Mutating a nanobody against an Acinetobacter diguanylate cyclase

The target was a diguanylate cyclase from Acinetobacter, possibly just one domain of it: MEKKISTNNIFSILLIDIDFFKRVNDTYGHEQGDLVLKYVAEIMQKNFRKNDVCCRYGGEEFIVLISNVSKNEAYQSAERFRQAIEQQFIENVGHITVSIGIAEWPKSSKDISEVFRIADKYLYEAKNSGRNCIRY

The starting nanobody, numbered sequentially rather than by an antibody scheme, was: QVQLQESGGGLVQAGGSLRLSCVASGRTISNDFMVWFRQAPGKERKFVAAIIFGIPFYAESVKGRFTISRDNAKNTVHLQMNSLKPEDTAVYYCHSLDLATFEEYWGKGTQVTVSS

Co-folded model of the target and the binder:
Amino acid sequence: MEKKISTNNIFSILLIDIDFFKRVNDTYGHEQGDLVLKYVAEIMQKNFRKNDVCCRYGGEEFIVLISNVSKNEAYQSAERFRQAIEQQFIENVGHITVSIGIAEWPKSSKDISEVFRIADKYLYEAKNSGRNCIRY
Amino acid sequence: QVQLQESGGGLVQAGGSLRLSCVASGRTISNDFMVWFRQAPGKERKFVAAIIFGIPFYAESVKGRFTISRDNAKNTVHLQMNSLKPEDTAVYYCHSLDLATFEEYWGKGTQVTVSS
Repeated sequence: MEKKISTNNIFSILLIDIDFFKRVNDTYGHEQGDLVLKYVAEIMQKNFRKNDVCCRYGGEEFIVLISNVSKNEAYQSAERFRQAIEQQFIENVGHITVSIGIAEWPKSSKDISEVFRIADKYLYEAKNSGRNCIRY
Repeated sequence: QVQLQESGGGLVQAGGSLRLSCVASGRTISNDFMVWFRQAPGKERKFVAAIIFGIPFYAESVKGRFTISRDNAKNTVHLQMNSLKPEDTAVYYCHSLDLATFEEYWGKGTQVTVSS
């Protein structure tokens, strides 16, 4: 008999930003910037599960939602994704990187707005610590 | 100013269905992270389902039974609840998160009671 009511009512949030994306647009034009966004989205779809939510919510900002996964487990998926982005050659642009912040509901906070703020704080820290990294 | 109003709760027998609605006024919620939470008496608040840019996201306990959807023309989010179980008994809250500012808004909740 399986355990009843799961305590797996958790989810992890990844906030992802493309490093130096304004520079890509300024150097190569917005059409090339749009291709970079397309590449990031394609790599994201290959690196996260079918049931994970992956969407773009800003100009170069992406969000991933992973059900029933702690931030430590989410870190493994995020690191695989970061490495995949770093190693991809993009025609006319070369290589790009991403910075990622991770938080977990409800462990990081019972308030979902605060979970997003914590993930955003970690994303900010990743950017200020040299980019191309994850904070969680 | 900004208000979320839930409706559609009530008493239903196990195996039955209910459809919850959350209507927003004071802001457009089409780009918000919209979440349904539930809370049984004396228990912690639990995540049920979310929708962001048309993409649904479910807690494992409700997957396959519940469907979240958004009607942007009516500024409304729905939760279709099928195959209801006594364990689904709770107050259901609609929650809206503005992804640009991280400001959040809560409805007052609607009671769902599933009898065996």

All structures and binding outcomes here were computed predictions, and none was measured in an experiment.

1. The first mutant changed Leu97 to Phe in the binder's CDR3 loop, where the leucine rested against Ser113 and Phe116 on a target helix. The result was a large predicted loss against the starting design, which remained the reference. The mutant could not be placed reliably on the target, perhaps because a rigid ring needed more room than this spot offered.

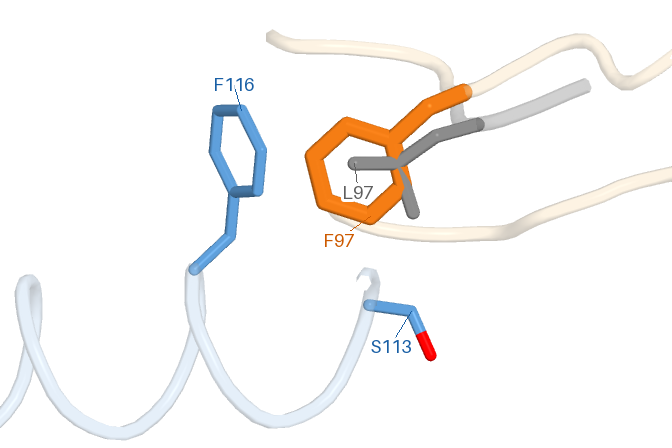
Leu97 to Phe beside target Ser113 and Phe116, with the old side chain in gray, the new one in orange and target residues in blue. Only one of the repeated predictions is pictured each time, with dashes for its possible hydrogen bonds; only those that persist from model to model count as bonds in the text.

2. Further along CDR3, Phe102 was mutated to Tyr. The phenylalanine lay against target Phe116, Arg117 and Asp120, with a backbone hydrogen bond to Arg117. Predicted affinity increased, and this mutant became the reference. Tyrosine kept the same contacts, so they did not explain the gain, though a ring tipped with a hydroxyl may have better suited the charged residues nearby.

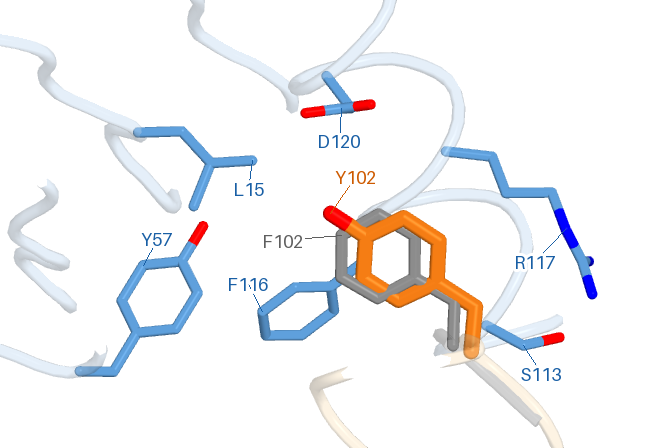
Phe102 to Tyr, shown with target residues including Phe116, Arg117 and Asp120.

3. Tyr102 to Leu replaced that ring, which lay along target Phe116, Arg117 and Asp120, with a smaller, branched side chain. The mutant was expected to be a much weaker binder, so Tyr102 stayed. No dependable bound structure emerged. Hydrophobic character alone was apparently not enough here, and the helix may have favored the broad, flat face of an aromatic residue.

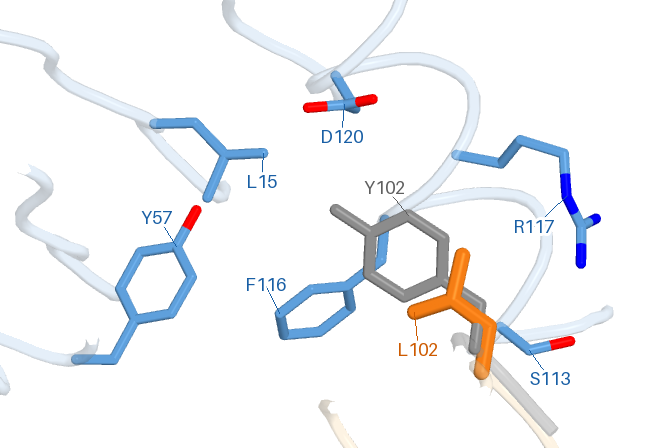
Tyr102 to Leu near target Phe116, Arg117 and Asp120.

4. This mutant combined Ile55 to Leu and Phe57 to Ile in CDR2 with Leu97 to Val and Tyr102 to Phe in CDR3. In the reference, Ile55 touched target Val53, and Phe57 covered target Phe11, Val53, Leu65, Ile66 and Ser67. Leu97 and Tyr102 both met the target helix around Phe116. The set was predicted to be strongly deleterious and was dropped. Leu55 and Phe102 preserved their positions' contacts, but Ile57 reached only target Val53 and Leu65. Val97 traded target Phe116 for Ile112, which binder Val35 now also touched. Thinner packing in both loops and the reversal of the earlier tyrosine gain could all have contributed.

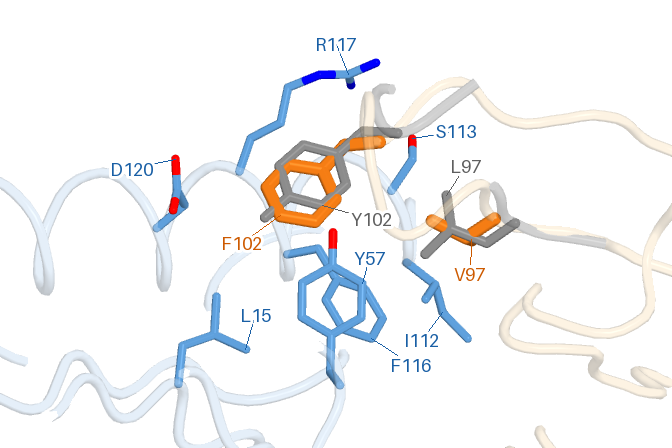
Tyr102 to Phe and Leu97 to Val, with target Ile112, Ser113, Phe116, Arg117 and Asp120.

5. Phe57 to Glu put an acid where the binder's ring had covered target Phe11, Val53, Leu65, Ile66 and Ser67. Predicted affinity decreased sharply, leaving the reference unchanged. Glutamate touched Leu65 and hydrogen-bonded to Ser67, but gave up the rest of the patch. Elsewhere, binder Phe33 picked up target Phe11 and binder Val35 met target Ile112, while binder Phe53 lost target Tyr57. The hydrogen bond probably could not repay the cost of pulling a charge out of water onto a mostly nonpolar surface.

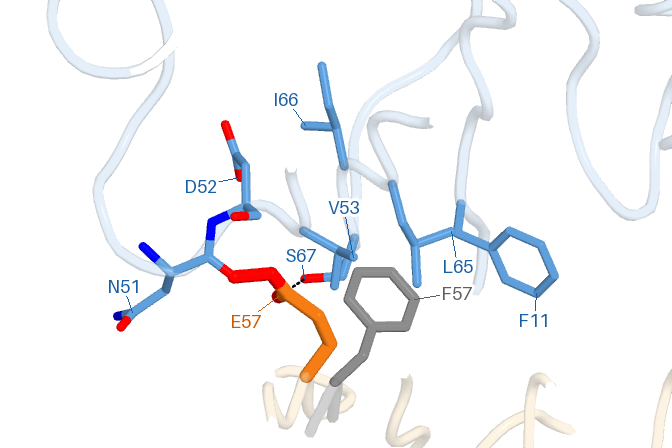
Phe57 to Glu among target Phe11, Val53, Leu65, Ile66 and Ser67.

6. Leu97, the binder residue against target Ser113 and Phe116, was changed to Arg. This brought a large predicted loss, and leucine was retained. The prediction did not settle on a binding arrangement. Arginine and phenylalanine differ greatly in chemistry but are both larger than leucine, which suggested limited space, with charge a possible further penalty.

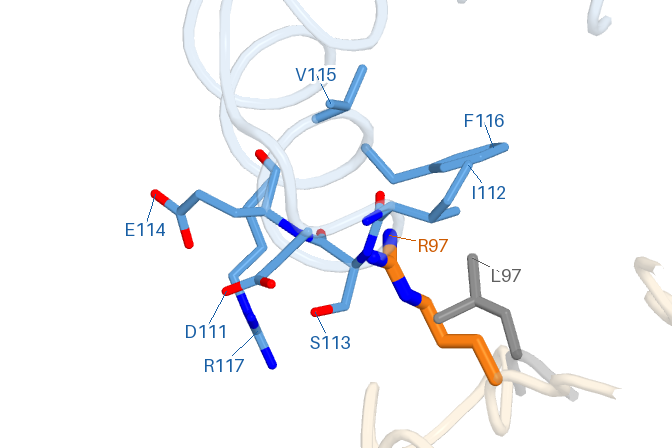
Leu97 to Arg, overlaid on the reference's bound position, with target residues Asp111 through Arg117.

7. In CDR2, Ile55 to Gln swapped a hydrophobic side chain touching target Val53 for a polar one. The mutation was predicted to be beneficial and joined Tyr102 in the new reference. Glutamine still leaned on Val53 and added a hydrogen bond to the backbone of target Cys54. That bond was the likely source of the gain, since glutamine's methylene groups can maintain packing while its amide pairs with an exposed backbone group on a strand.

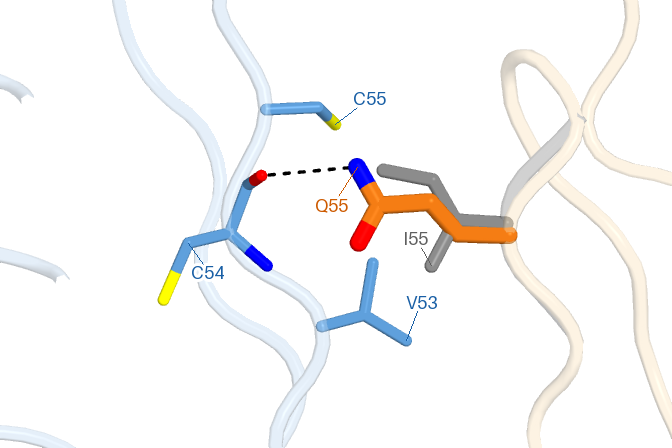
Ile55 to Gln alongside target Val53, Cys54 and Cys55.

8. Next came Leu99 to Tyr, at a CDR3 position that contacted target Tyr57, Ile63 and Phe116. Predicted affinity fell steeply, and the mutation was discarded. With no trustworthy model of the complex, the cause was uncertain. The longer aromatic side chain may have been hard to accommodate among the surrounding residues of this reference.

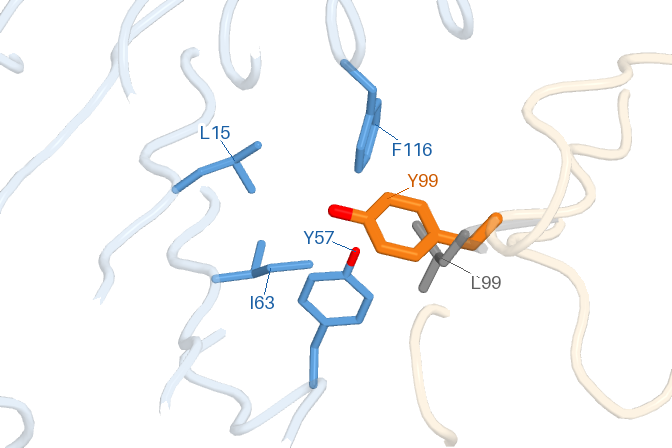
Leu99 to Tyr with target Leu15, Tyr57, Ile63 and Phe116.

9. Pro56 to Ser altered a CDR2 residue that only grazed target Val53. It was predicted to be neutral, and the reference kept its proline. Serine made similarly faint contact, although the binder's neighboring Phe57 lost touch with target Ile66. Neither that contact nor proline's rigidity seemed essential.

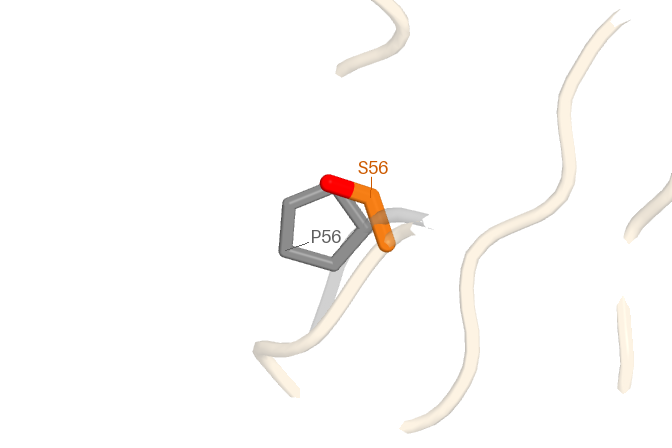
Pro56 to Ser, with no target residue near enough to be drawn.

10. Ile52 to Leu, Ala59 to Val, Leu97 to Phe and Leu99 to Asp were made together. In CDR2, Ile52 had rested on target Cys55, and Ala59 had brushed target Asn9 and Ser67. In CDR3, the leucines shared target Phe116, with Leu97 also on Ser113 and Leu99 on Tyr57 and Ile63. Expected to be a far weaker binder, this mutant was set aside. It had no reliable placement on the target. Phe97 had already caused a large predicted loss alone, and Asp99 brought charge to a hydrophobic site, but the individual effects could not be separated.

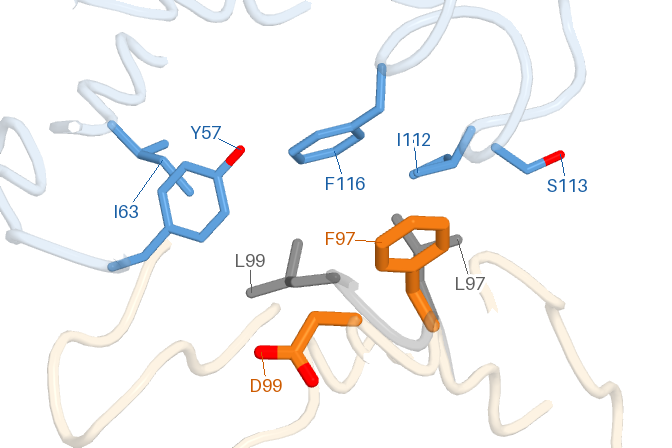
Leu99 to Asp and Leu97 to Phe, overlaid on the reference's bound position near target Tyr57, Ile63, Ser113 and Phe116.

11. Phe53 to Arg replaced a CDR2 ring that touched target Cys55 and Tyr57. Predicted affinity was about the same, so Phe53 remained. Arginine held on to Cys55 but not Tyr57. Tolerance of so different a side chain suggested that the position was partly exposed to water and that its contact with target Tyr57 mattered little.

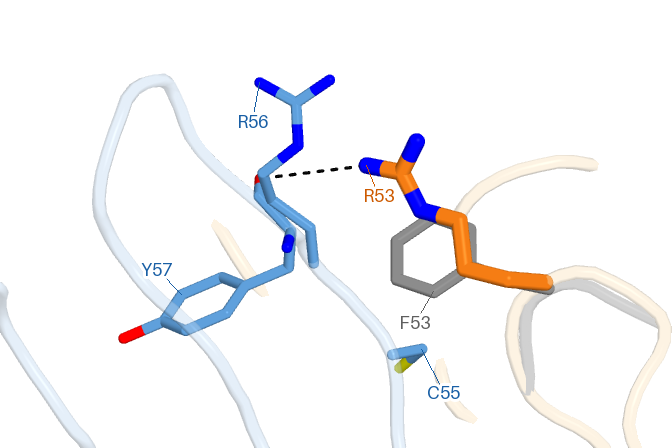
Phe53 to Arg next to target Cys55, Arg56 and Tyr57.

12. The binder's Leu99, seated against target Tyr57, Ile63 and Phe116, was mutated to Phe. The outcome was a predicted loss, though a smaller one than with tyrosine, and leucine stayed. Phenylalanine reached the same target residues, so the contacts offered no clear explanation. Leucine's compact, branched shape may simply have fitted better than a ring.

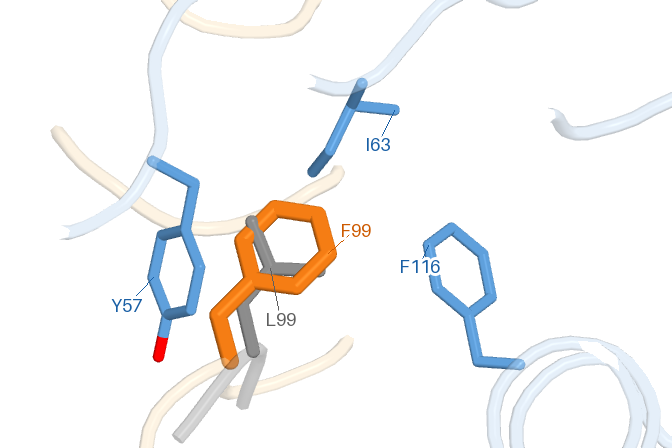
Leu99 to Phe with target Tyr57, Ile63 and Phe116.

13. Tyr102 to Asp introduced a short acid in place of the binder's ring along target Phe116, Arg117 and Asp120. This was predicted to be deleterious and was not kept. Aspartate made only glancing contact with target Ser113 and Arg117, and the backbone hydrogen bond disappeared. Binder Leu99 also lost its packing against target Ile63, as did binder Glu104 against target Ser113. Any attraction to Arg117 apparently failed to make up for the missing ring, and target Asp120 may have repelled the new charge.

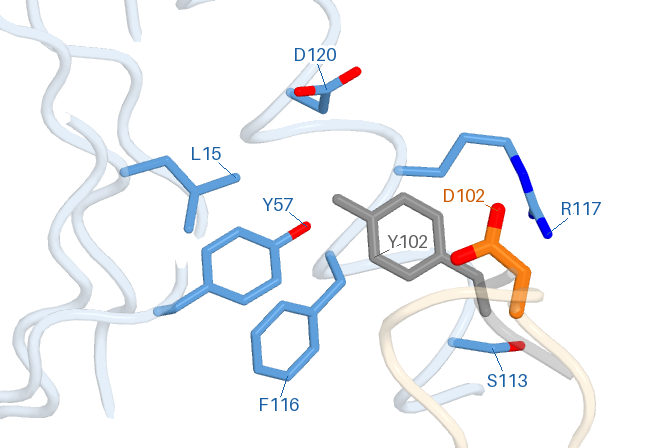
Tyr102 to Asp near target Ser113, Phe116, Arg117 and Asp120.

14. Mutations in all three CDRs were combined: Phe33 to Leu, Pro56 to Ser, Phe57 to Ile and Glu104 to Ser. Phe33 had touched target Leu65, Ile112 and Phe116, Pro56 had skimmed target Val53, and Phe57 had covered the target patch around Phe11, Val53 and Leu65. Glu104 had hydrogen-bonded to target Ser113 while sitting close to the like charge of target Asp111. Together they gave a predicted gain, and all four entered the reference. Leu33 kept only Phe116, Ser56 lightly touched target Asn51 and Val53, and Ile57 contacted target Phe11, Asp52, Val53, Leu65 and Ser67. Ser104 preserved the hydrogen bond to Ser113. Binder Ile52 gained target Val53, and Tyr102 added a backbone hydrogen bond to Ser113, while binder Phe37 and Phe53 lost target Ile112 and Tyr57, respectively. Relief of charge repulsion was one plausible contributor, but no single mutation could be credited.

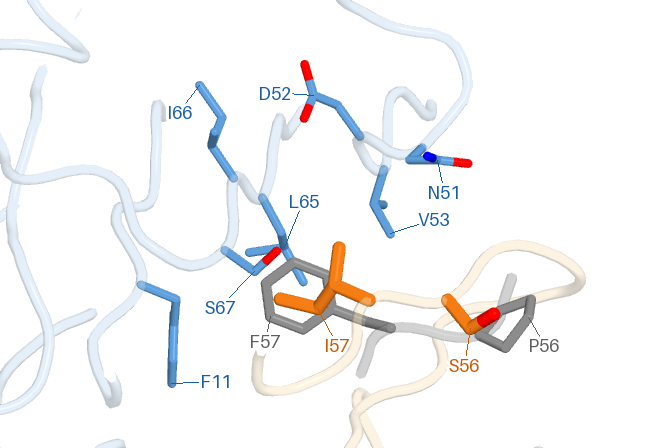
Phe57 to Ile and Pro56 to Ser, with target Phe11, Asn51, Asp52, Val53, Leu65 and Ser67.

15. Another combination brought Phe53 to Leu, Leu99 to Arg, Tyr102 to Val and Ser104 to Arg. Phe53 had been touching target Cys55, and Leu99 target Phe116. Tyr102 had packed and hydrogen-bonded along the target helix, where Ser104 was bonded to Ser113. Predicted affinity decreased greatly, and the reference stood. No convincing complex was obtained. Removing the ring at binder position 102 had been costly before, and two long, charged side chains may have disturbed CDR3 further.

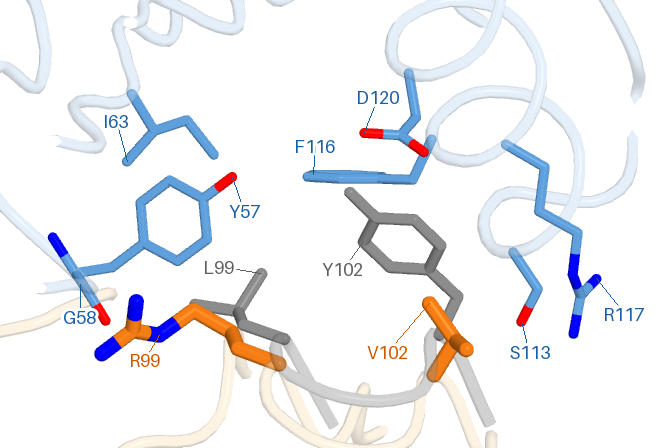
Tyr102 to Val and Leu99 to Arg, overlaid on the reference's bound position near target Tyr57, Ile63, Phe116, Arg117 and Asp120.

16. This mutant carried Leu33 to Ile, Phe53 to Tyr, Tyr58 to Arg and Leu99 to Tyr. Both leucines had contacted target Phe116, Phe53 had touched target Cys55, and Tyr58 had made a backbone hydrogen bond to target Ser67. It was expected to be a weaker binder and was not adopted. Ile33 and Arg58 preserved the earlier interactions, while Tyr53 shifted to target Tyr57. This time Tyr99 found a place against target Leu15, Tyr57, Glu61, Ile63 and Phe116, hydrogen-bonding to Glu61. Binder Asn31 gained a backbone hydrogen bond to target Tyr57, and binder Val35 and Phe37 reached target Ile112. However, binder Tyr102 and Ser104 both lost their hydrogen bonds to target Ser113. Accommodating the new side chains may have shifted CDR3 on the helix, at a cost that the added contacts did not cover.

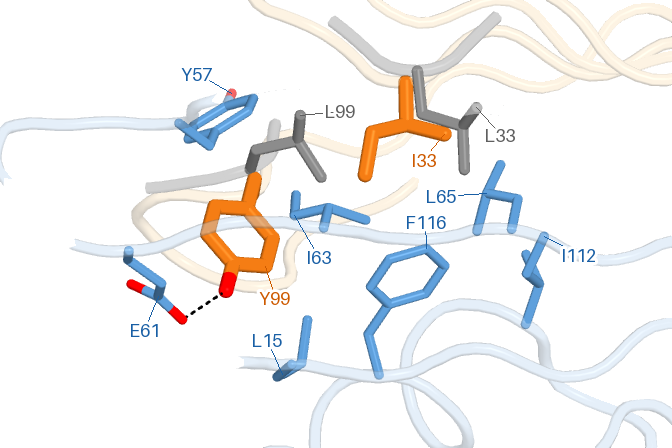
Leu99 to Tyr and Leu33 to Ile, with target Leu15, Tyr57, Glu61, Ile63 and Phe116.

The best design overall was mutant 14, which was expected to be a much stronger binder than the starting nanobody. It carried Phe33 to Leu, Ile55 to Gln, Pro56 to Ser, Phe57 to Ile, Phe102 to Tyr and Glu104 to Ser, and its interface was predicted with confidence.

Its sequence was: QVQLQESGGGLVQAGGSLRLSCVASGRTISNDLMVWFRQAPGKERKFVAAIIFGQSIYAESVKGRFTISRDNAKNTVHLQMNSLKPEDTAVYYCHSLDLATYESYWGKGTQVTVSS

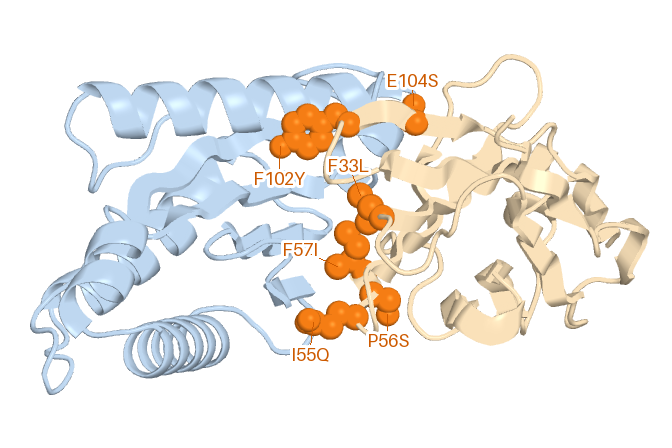
The whole final complex, with the target in pale blue, the binder in pale orange and side chains that differ from the start as orange spheres.

The predictions favored a binder whose CDR3 fitted closely against the target helix from Ile112 to Asp120. That meant leucines at binder positions 97 and 99, both on target Phe116, and an aromatic ring at 102, preferably tyrosine, which in the final model also hydrogen-bonded to target Asp120. Binder Leu33 and His95 added packing on this helix. A small, neutral serine at 104 kept the bond to target Ser113 without placing an acid near Asp111, although it was favored only as part of a combination.

On the target's strands, the predictions favored glutamine at binder position 55, reaching the backbone of Cys54, and a hydrophobic residue at 57 over target Val53 and Leu65. Phenylalanine served there, while isoleucine appeared in both a predicted gain and a predicted loss. The binder's framework completed the modelled interface, with Phe37 and Phe47 on target Trp105, Lys46 and Phe47 on target Asn9, and Glu44 in a salt bridge with target Lys110, though none of these was varied. Binder positions 53 and 56 tolerated the single mutations tried. The predictions disfavored larger or charged side chains at binder positions 97 and 99, an acid at 57, and loss of the ring at 102.